The target was a bacterial plasmid stabilization system protein: MKWRIGYSKEADKFIQKHNIRIEVREEMKKFLIKMKGENVNIDLRKLSGEWKGYYRLRKGKLRIIFEVSKSERFLFVEKIDFRGDVYK

The starting nanobody, numbered sequentially along its chain, was: QVQLVESGGGLVQAGGSLRLSCAASGYTFILREMGWYRQAPGKERELVAGIRILNGVTYYADSVKGRFTISRDNAKNTVYLQMNSLKPEDTAVYYCAAKESFLSAPAYWGQGTQVTVSS

All structures and outcomes here came from computer prediction, and none was measured in an experiment.

Round 1 put isoleucine in place of the nanobody's Leu54, glutamate in place of Asn55 and phenylalanine in place of Val57, and computed binding went down sharply. In this CDR2 stretch, Leu54 had rested against the target's Glu67, Ser69, Phe74 and Phe76, and Val57 against its Lys52. Asn55 had hydrogen-bonded to target Glu67 and the Gly53 backbone. The variant could not be placed reliably, but a glutamate beside Glu67 may have traded a hydrogen bond for repulsion.

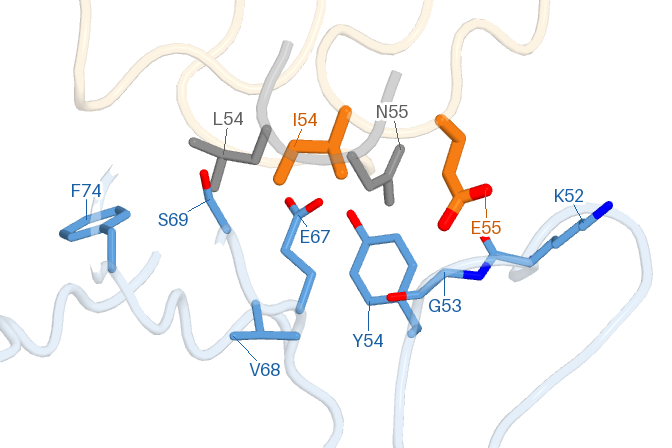
Isoleucine for Leu54 and glutamate for Asn55 near target Gly53, Glu67 and Phe74, with old side chains gray, new ones orange and target residues blue. Here and below, any dashes link polar atoms that lie close in one sampled model; the text follows the consensus of the predictions, so the two can differ.

Round 2 tried lysine in place of Arg32, arginine in place of Asn55 and isoleucine in place of Leu103, a combination strongly disfavored by the calculation. Arg32, in CDR1, had lain against target Phe74 and Phe76. Leu103, in CDR3, had touched target Trp51, Glu78 and Lys79, with a backbone hydrogen bond to Glu78. No dependable pose emerged. Even conservative swaps alter shape: lysine lacks the flat guanidinium group that suits aromatic rings, and isoleucine branches closer to the backbone.

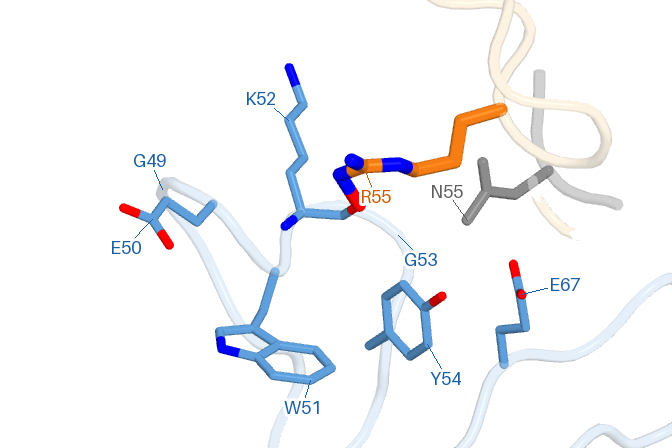
Arginine for Asn55 near target Lys52, Gly53 and Glu67.

Round 3 introduced valine in place of Asn55, lysine in place of Glu100 and leucine in place of Phe102, and the set was predicted to improve binding. Val55 lost the asparagine's hydrogen bonds, and Lys100 gave up a salt bridge to target Lys9, merely grazing Phe76. Leu102 kept the phenylalanine's contacts with target Trp51 and Tyr54 and its backbone bond to Glu78. Elsewhere, the nanobody's Phe29 gained contact with target Arg4, Glu72 and Phe74, while its Arg52 left Tyr54 and its Leu54 left Phe74. The new CDR1 packing may have offset the losses, though no single mutation could be credited. This variant became the template.

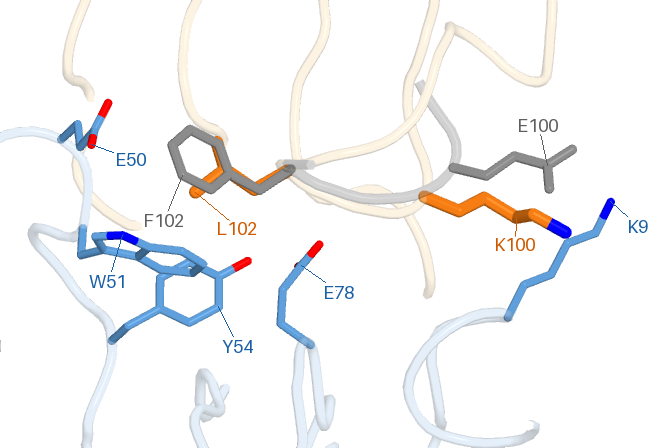
Leucine for Phe102 and lysine for Glu100, with target Lys9, Trp51, Tyr54 and Glu78.

With leucine in place of Ser101 and glutamate in place of Leu103, round 4 underperformed badly in silico. Ser101 had sat against target Phe76 and hydrogen-bonded to Glu78, which a leucine side chain cannot do. Glu103 would have brought a negative charge to where leucine had met target Trp51 and Glu78. Both explanations were inferences, since the variant's position was uncertain.

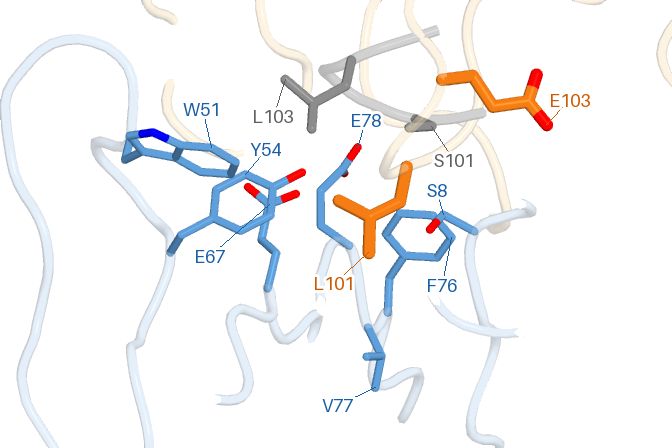
Leucine for Ser101 and glutamate for Leu103, overlaid on the earlier pose beside target Trp51, Phe76 and Glu78.

Round 5 combined leucine in place of Phe29, methionine in place of Arg52 and proline in place of Val55, with a strongly negative predicted effect. In the template, Arg52 bonded to the backbone of target Lys52 and formed a salt bridge with Glu67, and methionine could replace neither interaction. Proline may also have distorted CDR2, and leucine offered less surface than the Phe29 ring. No trustworthy complex was available to test these ideas.

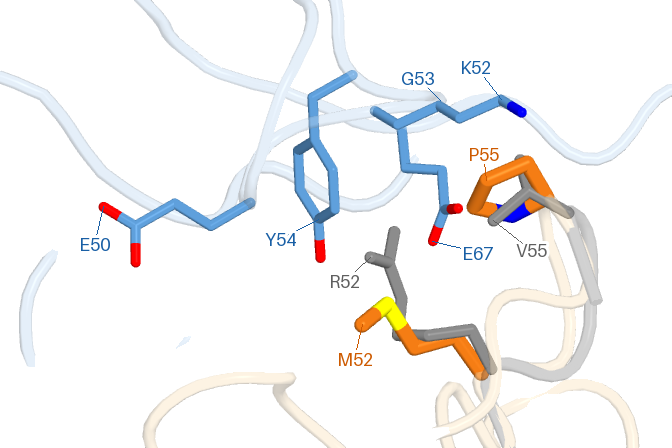
Methionine for Arg52 and proline for Val55, laid onto the earlier pose near target Lys52, Gly53 and Glu67.

Round 6 used serine in place of both Tyr27 and Arg52, with histidine in place of Ser101. Computed binding fell steeply, and the pose was unresolved. Tyr27 had made no lasting target contact, so the other positions were likelier causes. Serine was probably too short to reach the partners of Arg52, and histidine may have crowded target Phe76 and Glu78.

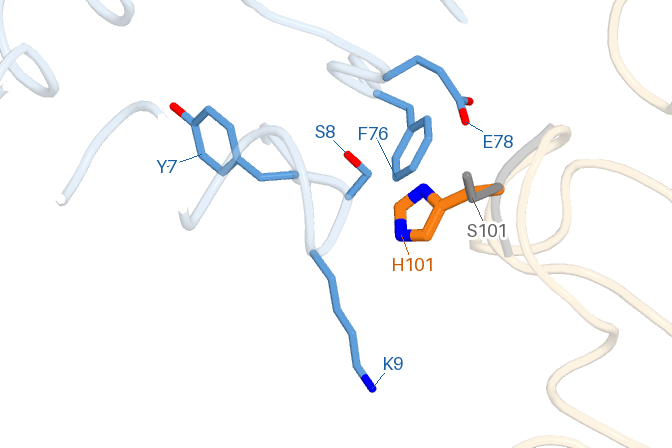
Histidine for Ser101, superimposed on the earlier pose near target Lys9, Phe76 and Glu78.

In round 7, tyrosine in place of Arg32, lysine in place of Arg52 and glycine in place of Lys100 were predicted to impair binding severely. Both arginines had formed salt bridges with target Glu67 in this template, whereas Lys100 had hardly reached the target. Tyrosine removed one charge, and lysine kept the other with fewer hydrogen-bond donors. That may explain why the nanobody no longer docked convincingly.

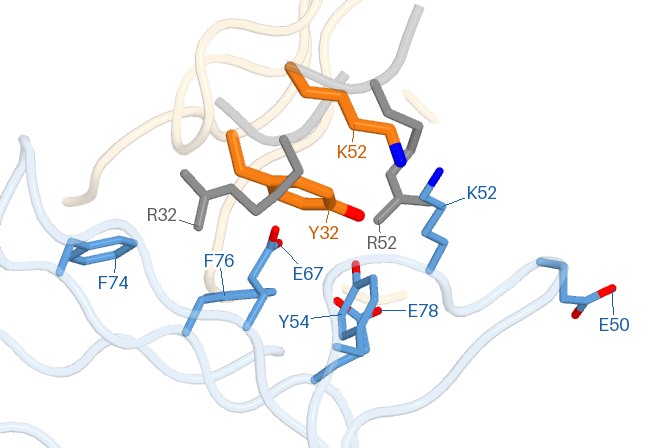
Tyrosine for Arg32 and lysine for Arg52, with target Lys52, Glu67, Phe74 and Phe76.

Round 8 brought arginine in place of Tyr27, leucine in place of Ile30 and tyrosine in place of Ser101, and was heavily disfavored by the calculation. Tyr27 had been free of steady contacts and Ile30 had only brushed target Phe74. Although no reliable structure resulted, suspicion again fell on a large side chain at 101, where serine had fitted against target Phe76 and Glu78.

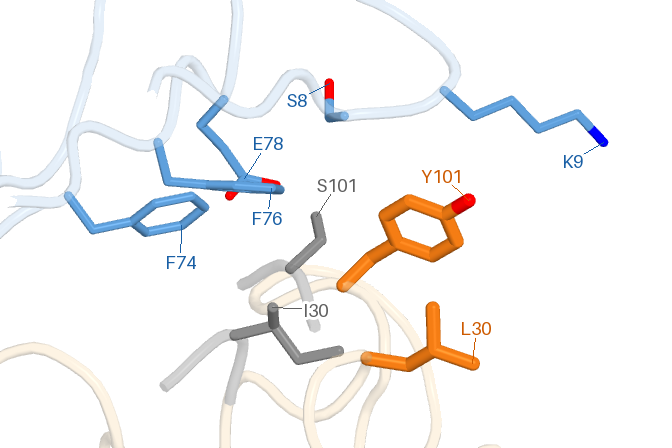
Tyrosine for Ser101 and leucine for Ile30 near target Phe74, Phe76 and Glu78.

Round 9 placed glycine in place of Arg32, arginine in place of Lys100 and threonine in place of Leu102, and computed binding dropped a long way. Glycine removed the side chain that had reached target Glu67, Phe74 and Phe76. Threonine, short and branched, would probably have covered Trp51 and Tyr54 less well than leucine. Without a credible pose, these effects could not be separated.

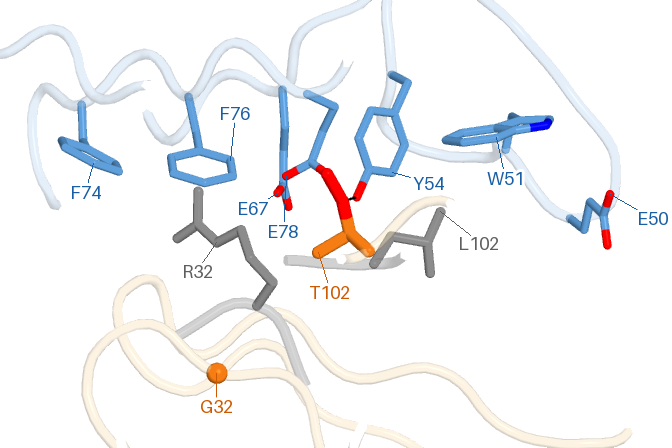
Threonine for Leu102 and glycine for Arg32, with target Trp51, Tyr54, Phe74 and Phe76.

Round 10 paired tyrosine in place of Phe29 with proline in place of Ala105, and the predicted effect was positive. Tyr29 met the same target residues as before, Arg4, Glu72 and Phe74, and neither residue at 105 touched the target steadily. The contacts therefore did not explain the gain. A hydroxyl might suit the charged neighbours, or proline might stiffen CDR3. Both mutations joined the template.

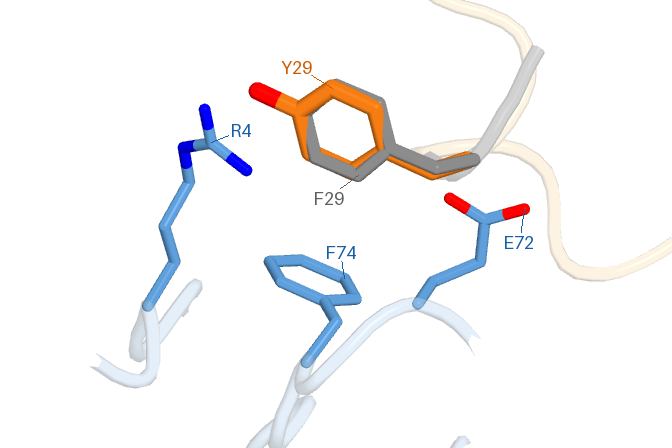
Tyrosine for Phe29 beside target Arg4, Glu72 and Phe74.

Round 11, with serine in place of Tyr29, lysine in place of Ser101 and tyrosine in place of Leu102, underperformed the template by a wide margin in silico and gave no clear pose. Serine removed the ring from the CDR1 contact patch, and tyrosine added bulk where Leu102 had leaned on target Tyr54. Lys101 might have complemented target Glu78 in charge, but perhaps lacked room.

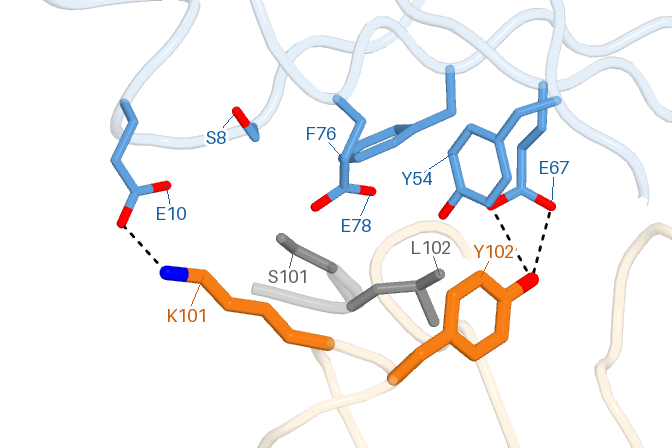
Tyrosine for Leu102 and lysine for Ser101 near target Tyr54, Phe76 and Glu78.

Round 12 tested glutamine in place of Glu33 and lysine in place of Leu102, and was predicted to impair binding. Position 33 had no stable target contact either way. Lys102 kept the contact with target Tyr54 and the backbone bond to Glu78, while adding Trp51 and a hydrogen bond to the Glu50 backbone. The nanobody's Arg52 and Leu54 also gained contacts, but Tyr29 lost all of its partners. More contacts at the mutated site thus did not guarantee a better design, and the template stayed.

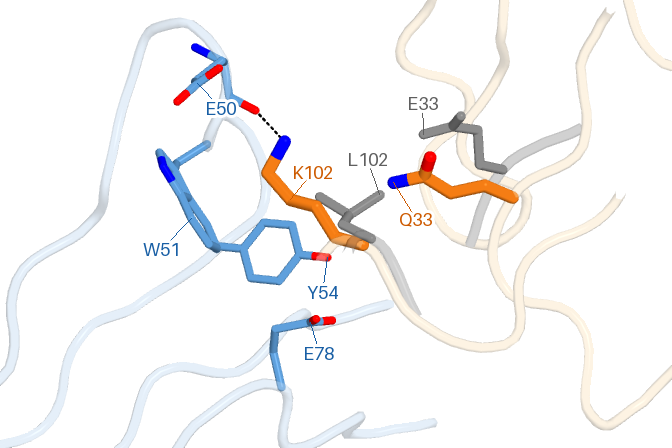
Lysine for Leu102 and glutamine for Glu33, with target Glu50, Trp51, Tyr54 and Glu78.

Round 13 combined asparagine in place of Val55 with lysine in place of Leu102, leaving computed binding about unchanged. Where valine had made only glancing contact, Asn55 restored hydrogen bonds to target Glu67 and the Gly53 backbone. Lys102 again bonded to the Glu50 backbone and lay along Trp51, Tyr54 and Glu78, and the nanobody's Leu54 picked up Phe74 and Phe76. Tyr29 disengaged once more, so gains and losses may have cancelled. The template was retained.

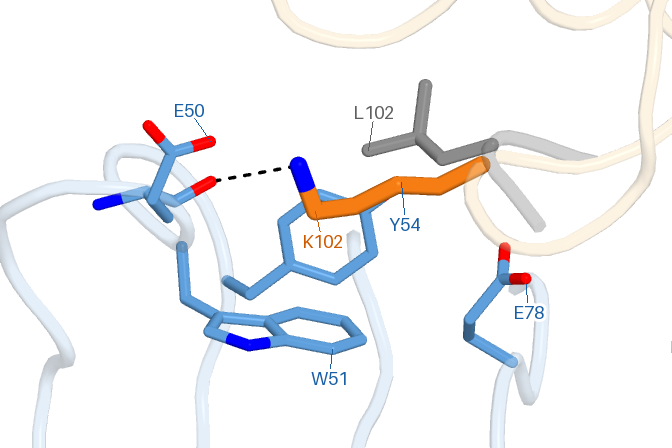
Lysine for Leu102 among target Glu50, Trp51, Tyr54 and Glu78.

Round 14 used asparagine in place of Val55, glutamate in place of Lys100 and lysine in place of Leu102, and outperformed the template in silico. Asn55 and Lys102 made the same hydrogen bonds as in round 13, and Tyr29 again let go. Glu100, however, recovered its salt bridge with Lys9 on a target helix, and the nanobody's Leu103 regained Lys79. Only position 100 differed from round 13, so glutamate earned the credit in this background, plausibly by offering Lys9 an opposite charge. Round 3 had advanced despite losing that bridge, which suggested it was helpful without being essential. This design became the template.

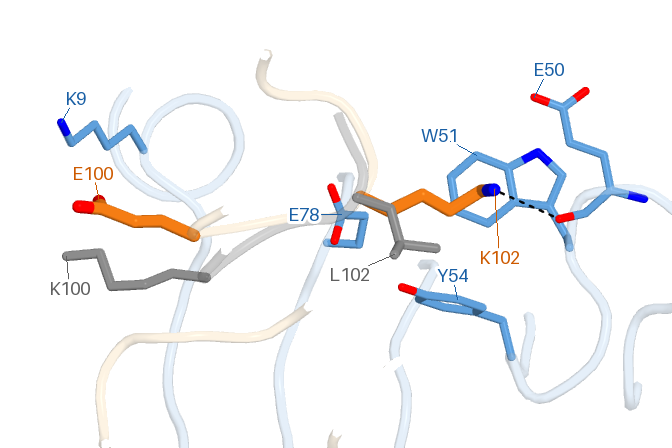
Lysine for Leu102 and glutamate for Lys100, with target Lys9, Glu50, Trp51 and Tyr54.

For round 15, valine in place of Arg32, threonine in place of Leu54 and arginine in place of Lys102 had a large negative predicted effect, with no well-defined complex. Arg32 had covered target Phe74 and Phe76, and Leu54 had met Glu67, Ser69 and Phe74. Shortening both probably exposed this strand surface, while arginine may not have fitted the lysine's site.

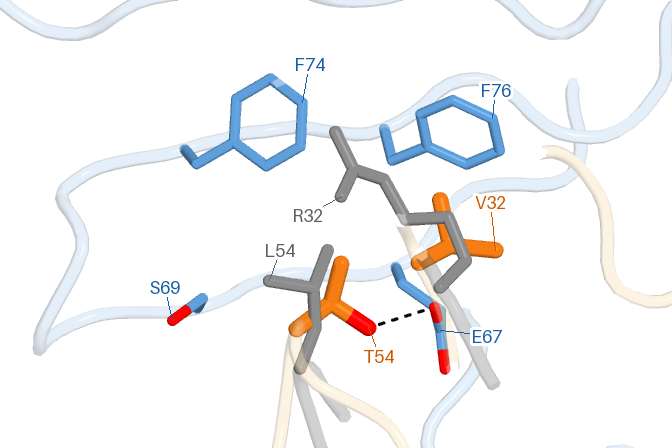
Threonine for Leu54 and valine for Arg32 near target Glu67, Ser69, Phe74 and Phe76.

Round 16 set glycine in place of Arg32, threonine in place of Val57 and tyrosine in place of Leu103, and was strongly disfavored by the calculation. The placement was again uncertain. Glycine abandoned the target's two phenylalanines, threonine made the contact with target Lys52 more polar, and tyrosine may have been too large beside Trp51 and Lys79.

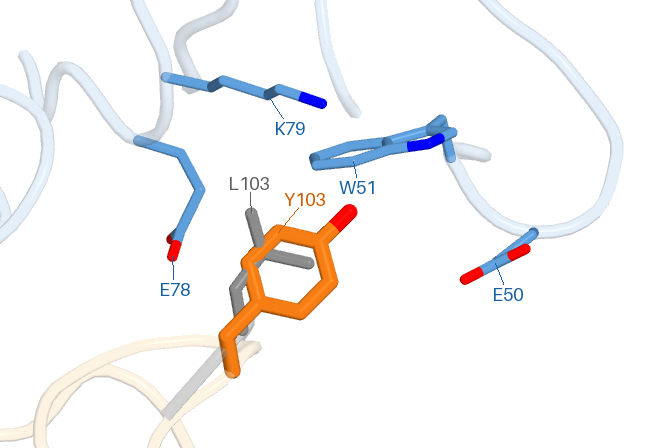
Tyrosine for Leu103 near target Trp51, Glu78 and Lys79.

Round 17 took tyrosine in place of Arg32 and arginine in place of Leu103, and computed binding went far down, with no secure pose. An aromatic ring at 32 might seem suited to target Phe74 and Phe76, but it did not sustain this variant. Arg103 would also have put a positive charge near target Lys79, where leucine had supplied nonpolar packing.

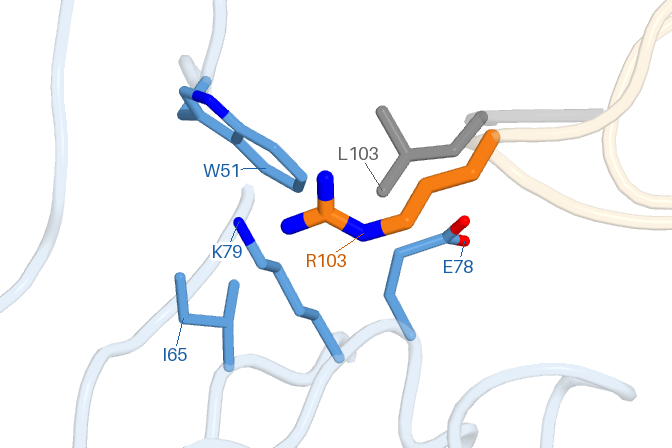
Arginine for Leu103, overlaid on the earlier pose near target Trp51, Glu78 and Lys79.

The best design overall came from round 14: QVQLVESGGGLVQAGGSLRLSCAASGYTYILREMGWYRQAPGKERELVAGIRILNGVTYYADSVKGRFTISRDNAKNTVYLQMNSLKPEDTAVYYCAAKESKLSPPAYWGQGTQVTVSS

It differed from the start by tyrosine in place of Phe29, lysine in place of Phe102 and proline in place of Ala105. Its predicted binding was far better, although confidence in the modelled interface was only moderate.

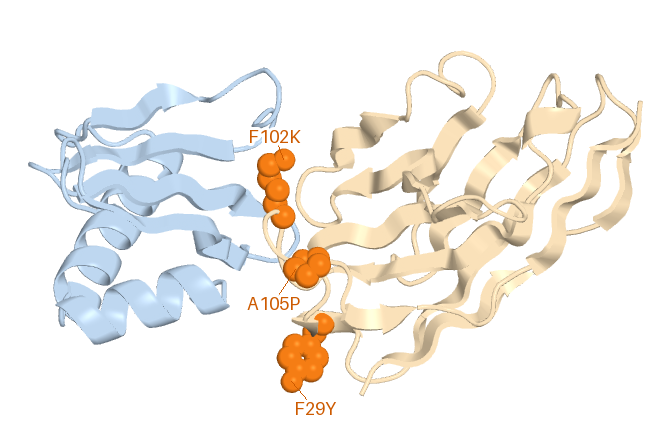
The whole final complex, with the target pale blue, the nanobody pale orange and side chains that differ from the start as orange spheres.

Against this target, the predictions favored Arg32 and Leu54 covering the strand surface around target Phe74, with Arg52 and Asn55 bonding to the backbone of the target's Lys52–Gly53 loop and Val57 resting alongside. In CDR3 they favored an acidic residue at 100 facing Lys9, a small hydrogen-bonding serine at 101, and backbone bonds from 102 and 103 to Glu78. Lysine at 102, in company with Asn55 and Glu100, supplied a long chain for Trp51 and Tyr54 and a polar tip for Glu50, while leucine at 103 provided nonpolar packing. Tyr29 and Pro105 were favored as a pair, though neither held the target in the best design.

The predictions argued against replacing Arg32, Arg52, Leu54, Val57 or Leu103, enlarging Ser101, or placing acidic side chains beside target Glu67 and Glu78. Those mutations were always tested in combination, so each warning remained tentative.